# Design review: a nanobody against a DUF397 protein

## The target and its site

The target was a DUF397 domain-containing protein from Pseudonocardiaceae, possibly just one domain of it.

Target sequence: MDLVERAATPSVGTRRAWRIHCSDVVNRERCLTVVVDKGKVVLVGPPGETAVLSAGQLGQLRTALREAADQAER

The site comprised an arginine-rich set of strands and nearby proline-containing loops. The binder was a nanobody (VHH).

Starting design: QVQLQESGGGLVQAGGSLRLSCAASRSISILDSTNWYRQPPGMQRELVATITSGGDINYADSVKGRFTISRDRARNTVYLQMNSLKPEDTGVYYCNADEINDREHLLTDYWGQGTQVTVSS

All structures and binding outcomes here were computed predictions, not measurements. Numbering runs sequentially along each chain rather than following an antibody scheme.

In the starting model, binder residues H105, L107 and D109 in CDR3, with framework W111, paired backbone to backbone with target A17, R15, G13 and S11, respectively. Binder D32 and D102 formed salt bridges with target R19, as did binder D56 with target R30 and binder D109 with target R15. Each trial mutated the working design, the best so far, and was compared with it.

## The binder's loops and the target's arginines

Trial 1 made G55R in CDR2, and the binder was predicted to bind just as tightly. Neither glycine nor arginine held a steady contact with the target, so the added charge apparently had little to act on. The starting design stayed in place.

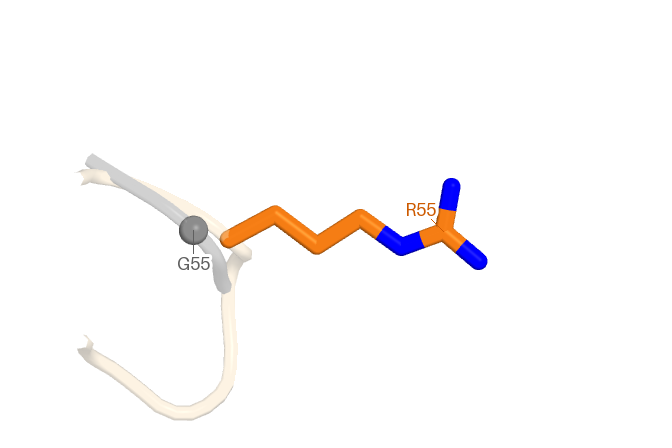
G55R, with the old side chain gray and the new one orange; target residues, blue in close-ups, are too distant to appear. Throughout, dashed lines are the polar contacts of just the one model drawn; only those that persist from model to model count as bonds in the text.

Trial 2 combined I100Y and H105R in CDR3, and the variant's predicted binding underperformed the working design. Binder I100 had rested against target R19, while H105 had lain against target W18 and hydrogen-bonded with R16 and A17. The variant could not be placed reliably. A bulkier residue at 100 or another positive charge near the target's arginines might have been responsible, and both mutations were dropped.

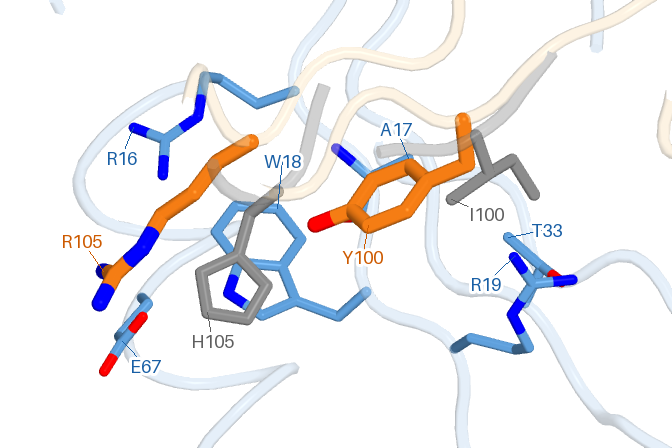
I100Y and H105R laid onto the earlier pose, near target R16, A17, W18 and R19.

In trial 3, with D32N in CDR1 and D56N in CDR2, the binder's modelled hold was stronger. Binder residue 32 exchanged its salt bridge with target R19 for a hydrogen bond. Residue 56 gave up its salt bridge with target R30, but settled against that arginine and hydrogen-bonded to the backbone of target P47, which binder T52 now touched too. Unlike charged aspartate, asparagine has a side chain that can donate a hydrogen bond, which may have suited this loop. Both mutations were carried forward, their separate contributions unknown.

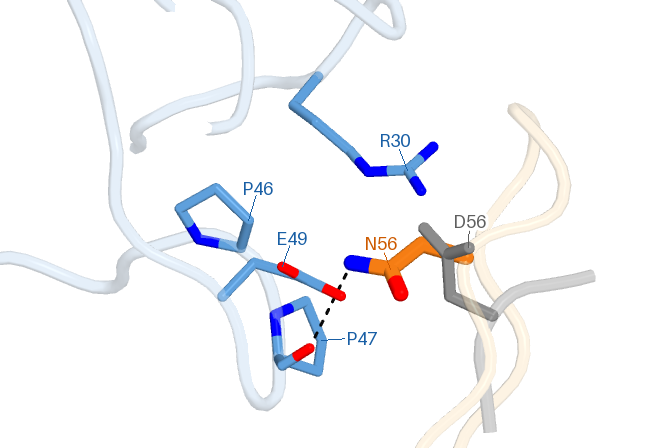
D56N beside target R30, P46, P47 and E49.

## The CDR3 strand pairing

With N58G in CDR2 and L106V in CDR3, in trial 4, the predicted association seemed to hold. Removing the side chain at binder position 58 left only a glancing contact with target P47, while V106 met target T14 as leucine had. The pose shifted and binder T108 also reached T14, perhaps offsetting the loss. Neither mutation was kept.

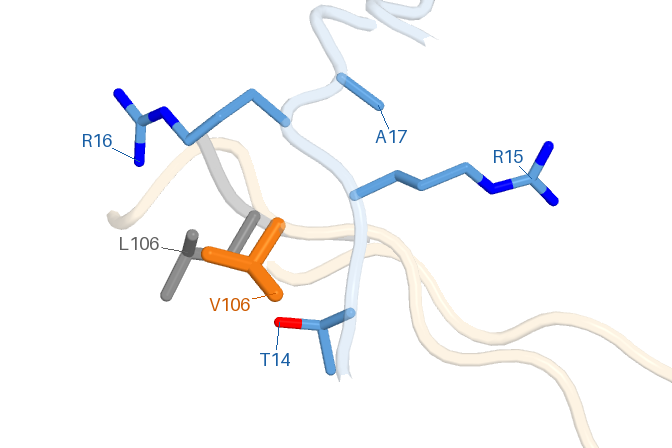
L106V alongside target T14, R15, R16 and A17.

Trial 5, L107P in CDR3, gave a large loss in predicted affinity. Binder L107 had paired its backbone with target R15 and set its side chain against A17. No dependable pose emerged with proline, which lacks an amide hydrogen and restricts the backbone, so it probably disrupted the strand pairing. Leucine stayed.

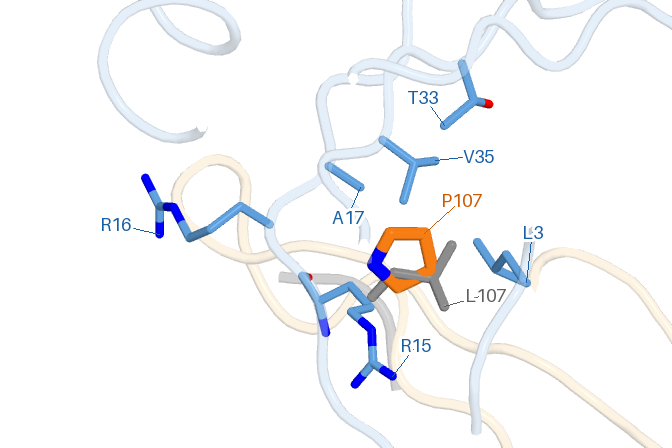
L107P overlaid on the earlier pose, with target R15, A17, T33 and V35 among the residues shown.

With D109Y in CDR3, in trial 6, the binder was predicted to bind far more tightly. In the working design, D109 had hydrogen-bonded to target G13 but no longer showed its initial salt bridge with R15. Tyrosine preserved the backbone pairing with G13 and added close contact with target V12, G13 and R15. Contact with target T14 also passed from binder L106 to T108. A broad ring can cover the backbone exposed at a glycine and lie along an arginine, which plausibly explains the gain. D109Y joined the working design.

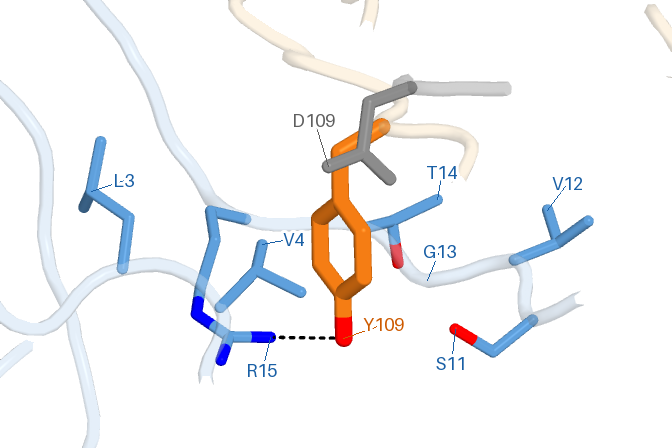
D109Y against the target stretch from S11 to R15, with L3 and V4 nearby.

Trial 7 paired D102M with T108D in CDR3, and predicted binding fell far short of the working design. Binder D102 had formed a salt bridge with target R19, and T108 had leaned on target T14. Methionine removed the pairing charge, while aspartate put a charge at a packing contact. Either could have hurt, but the variant's placement was too uncertain to tell, and both were discarded.

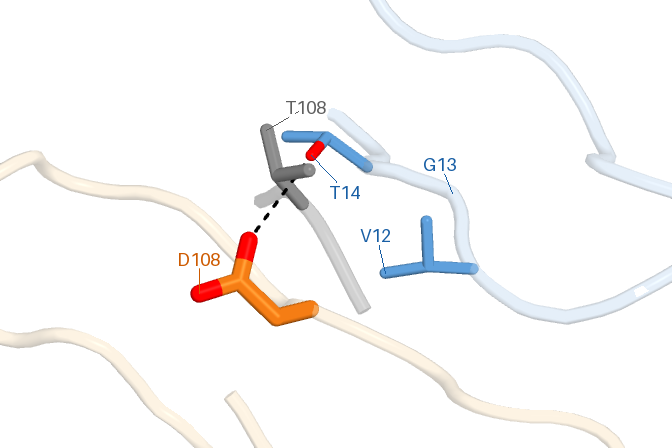
T108D near target V12, G13 and T14.

In trial 8, with N58Q and Y109M, the computed hold was much weaker. Binder N58 had sat against target P47 and G48, and Y109 had covered target V12, G13 and R15. The variant had no trustworthy pose. Flexible methionine may have been a poor substitute for a flat ring, though the longer amide at 58 could also have contributed. Neither was retained.

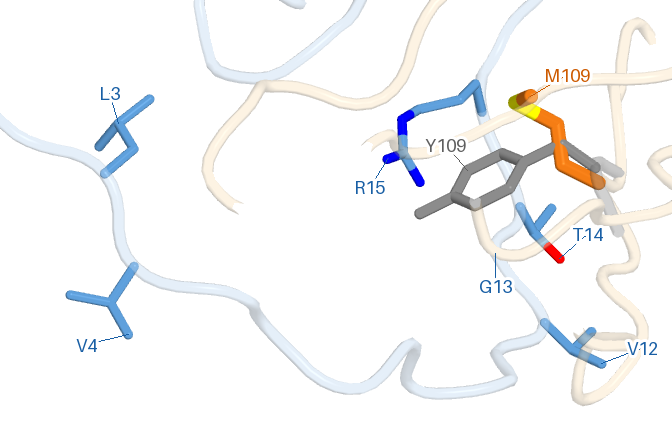
Y109M with target V12, G13, T14 and R15.

With T108A and Y109S, in trial 9, the modelled association deteriorated sharply. Both mutations shortened binder side chains that had lain along the target strand from V12 to R15, and the binding arrangement became uncertain. Alanine and serine can still form backbone hydrogen bonds, so the result suggested that side-chain coverage mattered here too. The working design was unchanged.

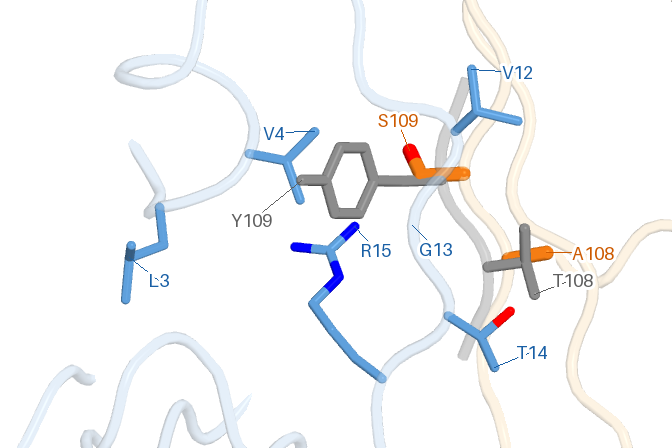
T108A and Y109S along target residues V12 to R15.

## The P47 loop, R30 and R19

Trial 10, T50S in CDR2 with I100F in CDR3, brought a large loss in computed affinity. Phenylalanine kept isoleucine's contact with target R19 and also reached A17 and T33, while binder L106 and T108 made new interactions with target T14. However, binder residues 50, 52 and 56 all lost their contacts with target P47, and N56 also left target R30. The CDR3 gains apparently did not make up for the loosening of CDR2, and the pair was rejected.

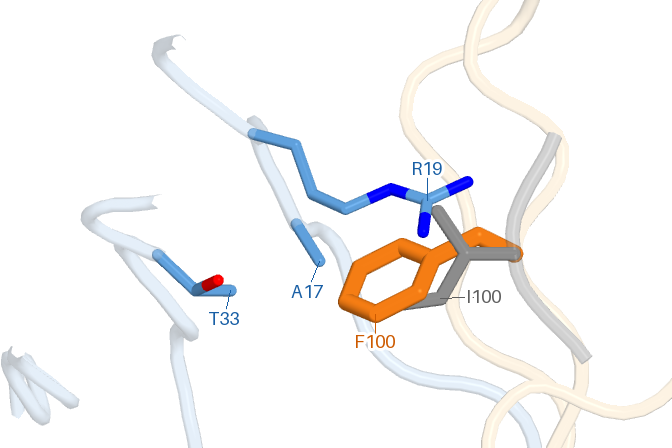
I100F near target A17, R19 and T33, with the old binder laid onto the new pose.

With N58V in CDR2 and E104D in CDR3, in trial 11, the binder was predicted to bind far less tightly. Valine still met target P47 but not G48, and binder T50 lost P47. Binder residue 104 kept its backbone hydrogen bond with target R16, and I100 gained one with target R19. A poorer fit at the loop may have contributed, but these modest changes did not explain so large a drop. Both mutations were dropped.

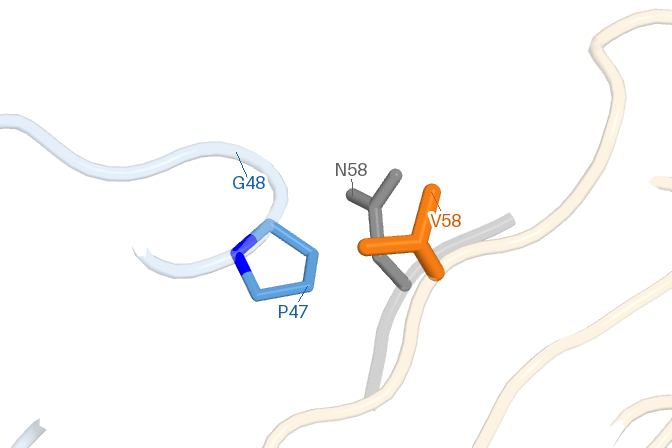
N58V next to target P47 and G48.

Trial 12 made G54R and G55R in CDR2, and the variant's predicted binding outperformed the working design. Neither glycine had engaged the target steadily. Binder R54 now formed a salt bridge with target E29, a hydrogen bond with H21 and a backbone hydrogen bond with R30. Binder R55 only grazed R30, and N56 gained packing against target P47. R54 was the likelier contributor, since it reached an acidic residue on this largely basic surface and G55R alone had been neutral in the starting design. Both were carried forward.

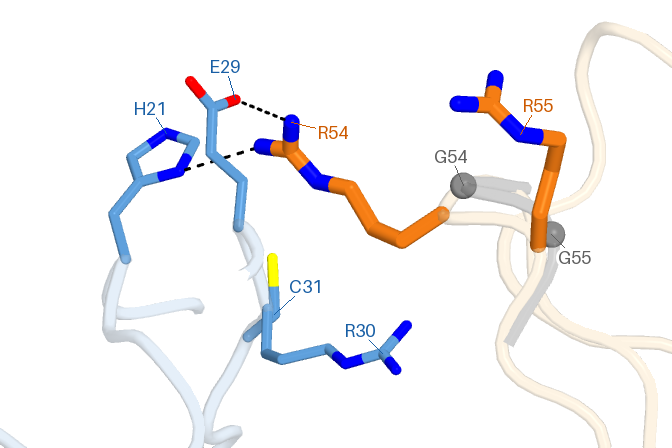
G54R and G55R with target H21, E29, R30 and C31.

In trial 13, with I100D and Y109M, the predicted hold was far weaker. Binder I100 had rested on target R19, while Y109 by now lay over target G13, T14 and R15 and hydrogen-bonded to R15. The variant could not be positioned with confidence. Any attraction between the new aspartate and R19 seemingly failed to offset replacing the isoleucine and the ring, so both original residues stayed.

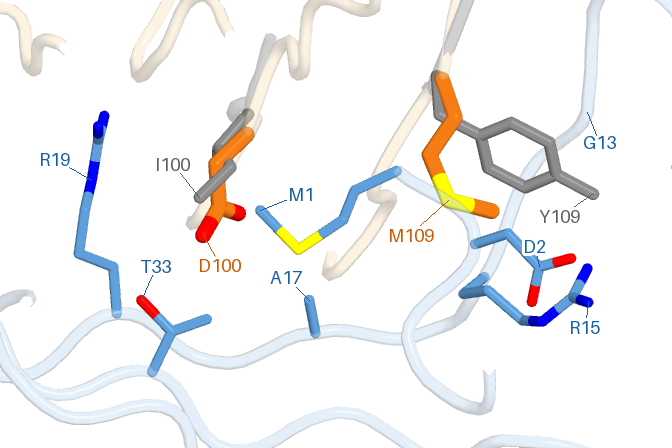
I100D and Y109M laid onto the earlier pose, near target G13, R15, A17 and R19.

With T52I in CDR2 and D102N in CDR3, in trial 14, the computed association deteriorated greatly. Binder T52 had touched target P47, and D102 had paired with target R19. No reliable complex emerged. Asparagine keeps aspartate's shape without its charge, so losing the salt bridge was one plausible cause, and crowding by isoleucine was another. Neither mutation was kept.

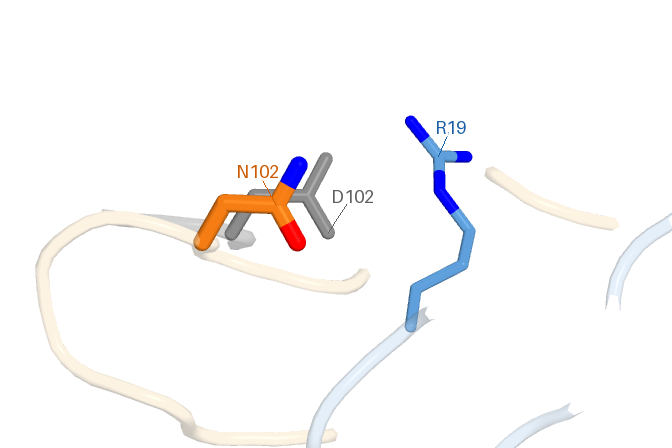
D102N beside target R19.

Trial 15, N56S in CDR2, produced a loss in predicted affinity. Like asparagine, serine touched target R30 and P47 and hydrogen-bonded to the P47 backbone, and binder R54 even gained packing against R30. The contacts therefore did not explain the loss, although the shorter side chain may have fitted less snugly. N56 stayed.

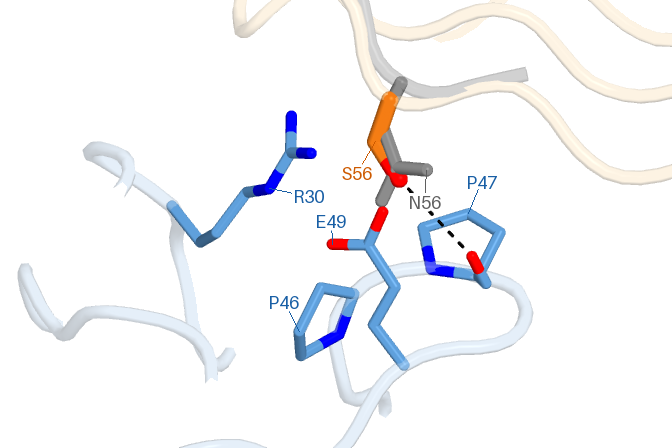
N56S among target R30, P46, P47 and E49.

## R19 and the flanks of the paired strand

With N32D in CDR1 and N96Q in CDR3, in trial 16, the binder was expected to bind about as tightly. Binder residue 32 regained its salt bridge with target R19 in place of a hydrogen bond, and residue 96 had no lasting target contact in either form. This hinted that the gain in trial 3 owed more to D56N, though that mutation was never tested alone. The working design stood.

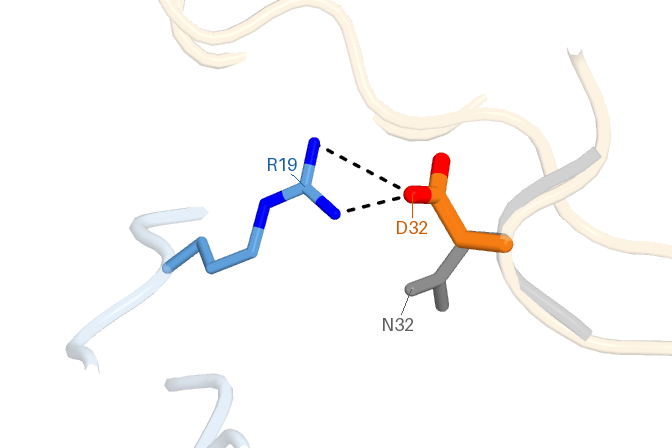
N32D with target R19.

Trial 17 combined D102S and L106N in CDR3, and modelled binding trailed the working design by a wide margin. Binder L106 had only brushed target R15, A17 and the intervening R16, whereas D102 had held its salt bridge with target R19. The variant's pose was unresolved. Every replacement of D102 had now removed its charge and fared badly, which pointed to the salt bridge, but each came with a second mutation. This pair was also discarded.

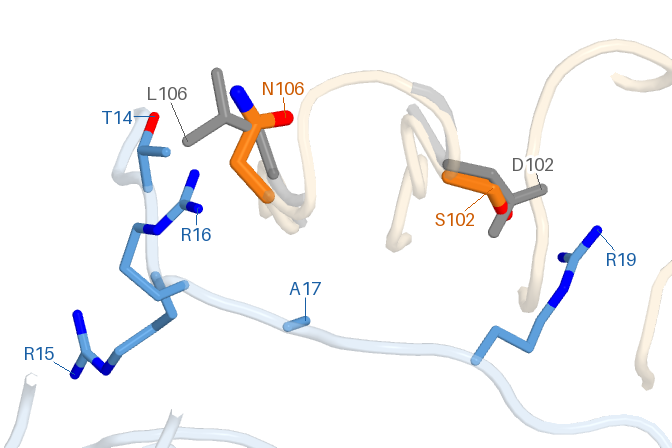
D102S and L106N overlaid on the earlier pose, with target T14 to A17 and R19.

In trial 18, with T50Q in CDR2 and Y110F in CDR3, the predicted hold was much weaker. Phenylalanine met target V12 just as tyrosine had. Glutamine only skimmed target P47, where threonine had fitted closely, and binder N58 lost target G48. The contacts suggested a disturbed fit at the loop, although a role for the missing tyrosine hydroxyl could not be excluded. Neither mutation was adopted.

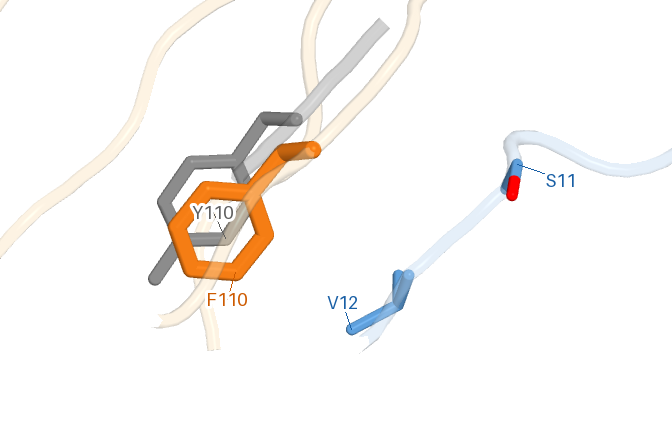
Y110F beside target S11 and V12.

## The whole interface

The best design was that of trial 12, carrying D32N, G54R, G55R, D56N and D109Y. It was predicted to bind far better than the starting design, and its interface was modelled with confidence.

Final design: QVQLQESGGGLVQAGGSLRLSCAASRSISILNSTNWYRQPPGMQRELVATITSRRNINYADSVKGRFTISRDRARNTVYLQMNSLKPEDTGVYYCNADEINDREHLLTYYWGQGTQVTVSS

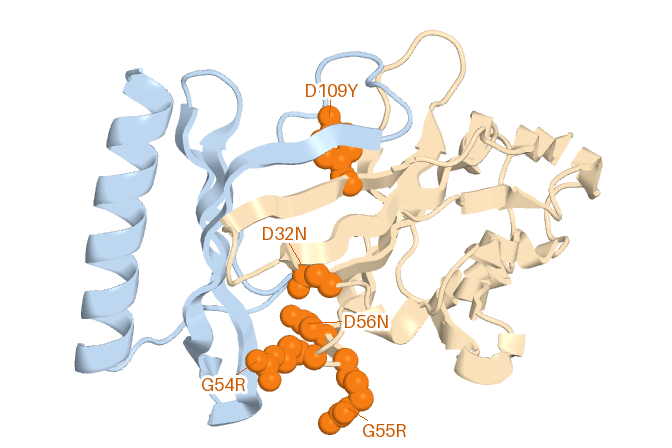
The final complex, with the target pale blue, the binder pale orange and side chains that differ from the start as orange spheres.

The predictions favored a binder that paired its backbone with the target strand through positions 105, 107, 109 and 111, and covered that strand with side chains. Tyrosine at binder position 109, over target G13 and R15, gave the clearest single gain. At target R19, they favored binder I100 for packing and D102 for charge, although that evidence came from paired mutations. Binder position 32 appeared to accept asparagine or aspartate.

Around target P47, the predictions favored compact polar binder residues: T50, T52, N56 and N58, with asparagine preferred to serine at 56. Arginine at binder position 54, reaching target E29 and H21, probably helped, while position 55 seemed to matter little.

The clearest thing to avoid was proline at binder position 107. Variants that replaced Y109, I100 or D102, or altered T50 or T52, also lost predicted affinity, always alongside another mutation. So did those with glutamine or valine at 58, though one with glycine was tolerated. The target's many arginines did not make acidic residues generally useful: the predictions favored a few well-placed charges, with close packing at both the strand and the loop.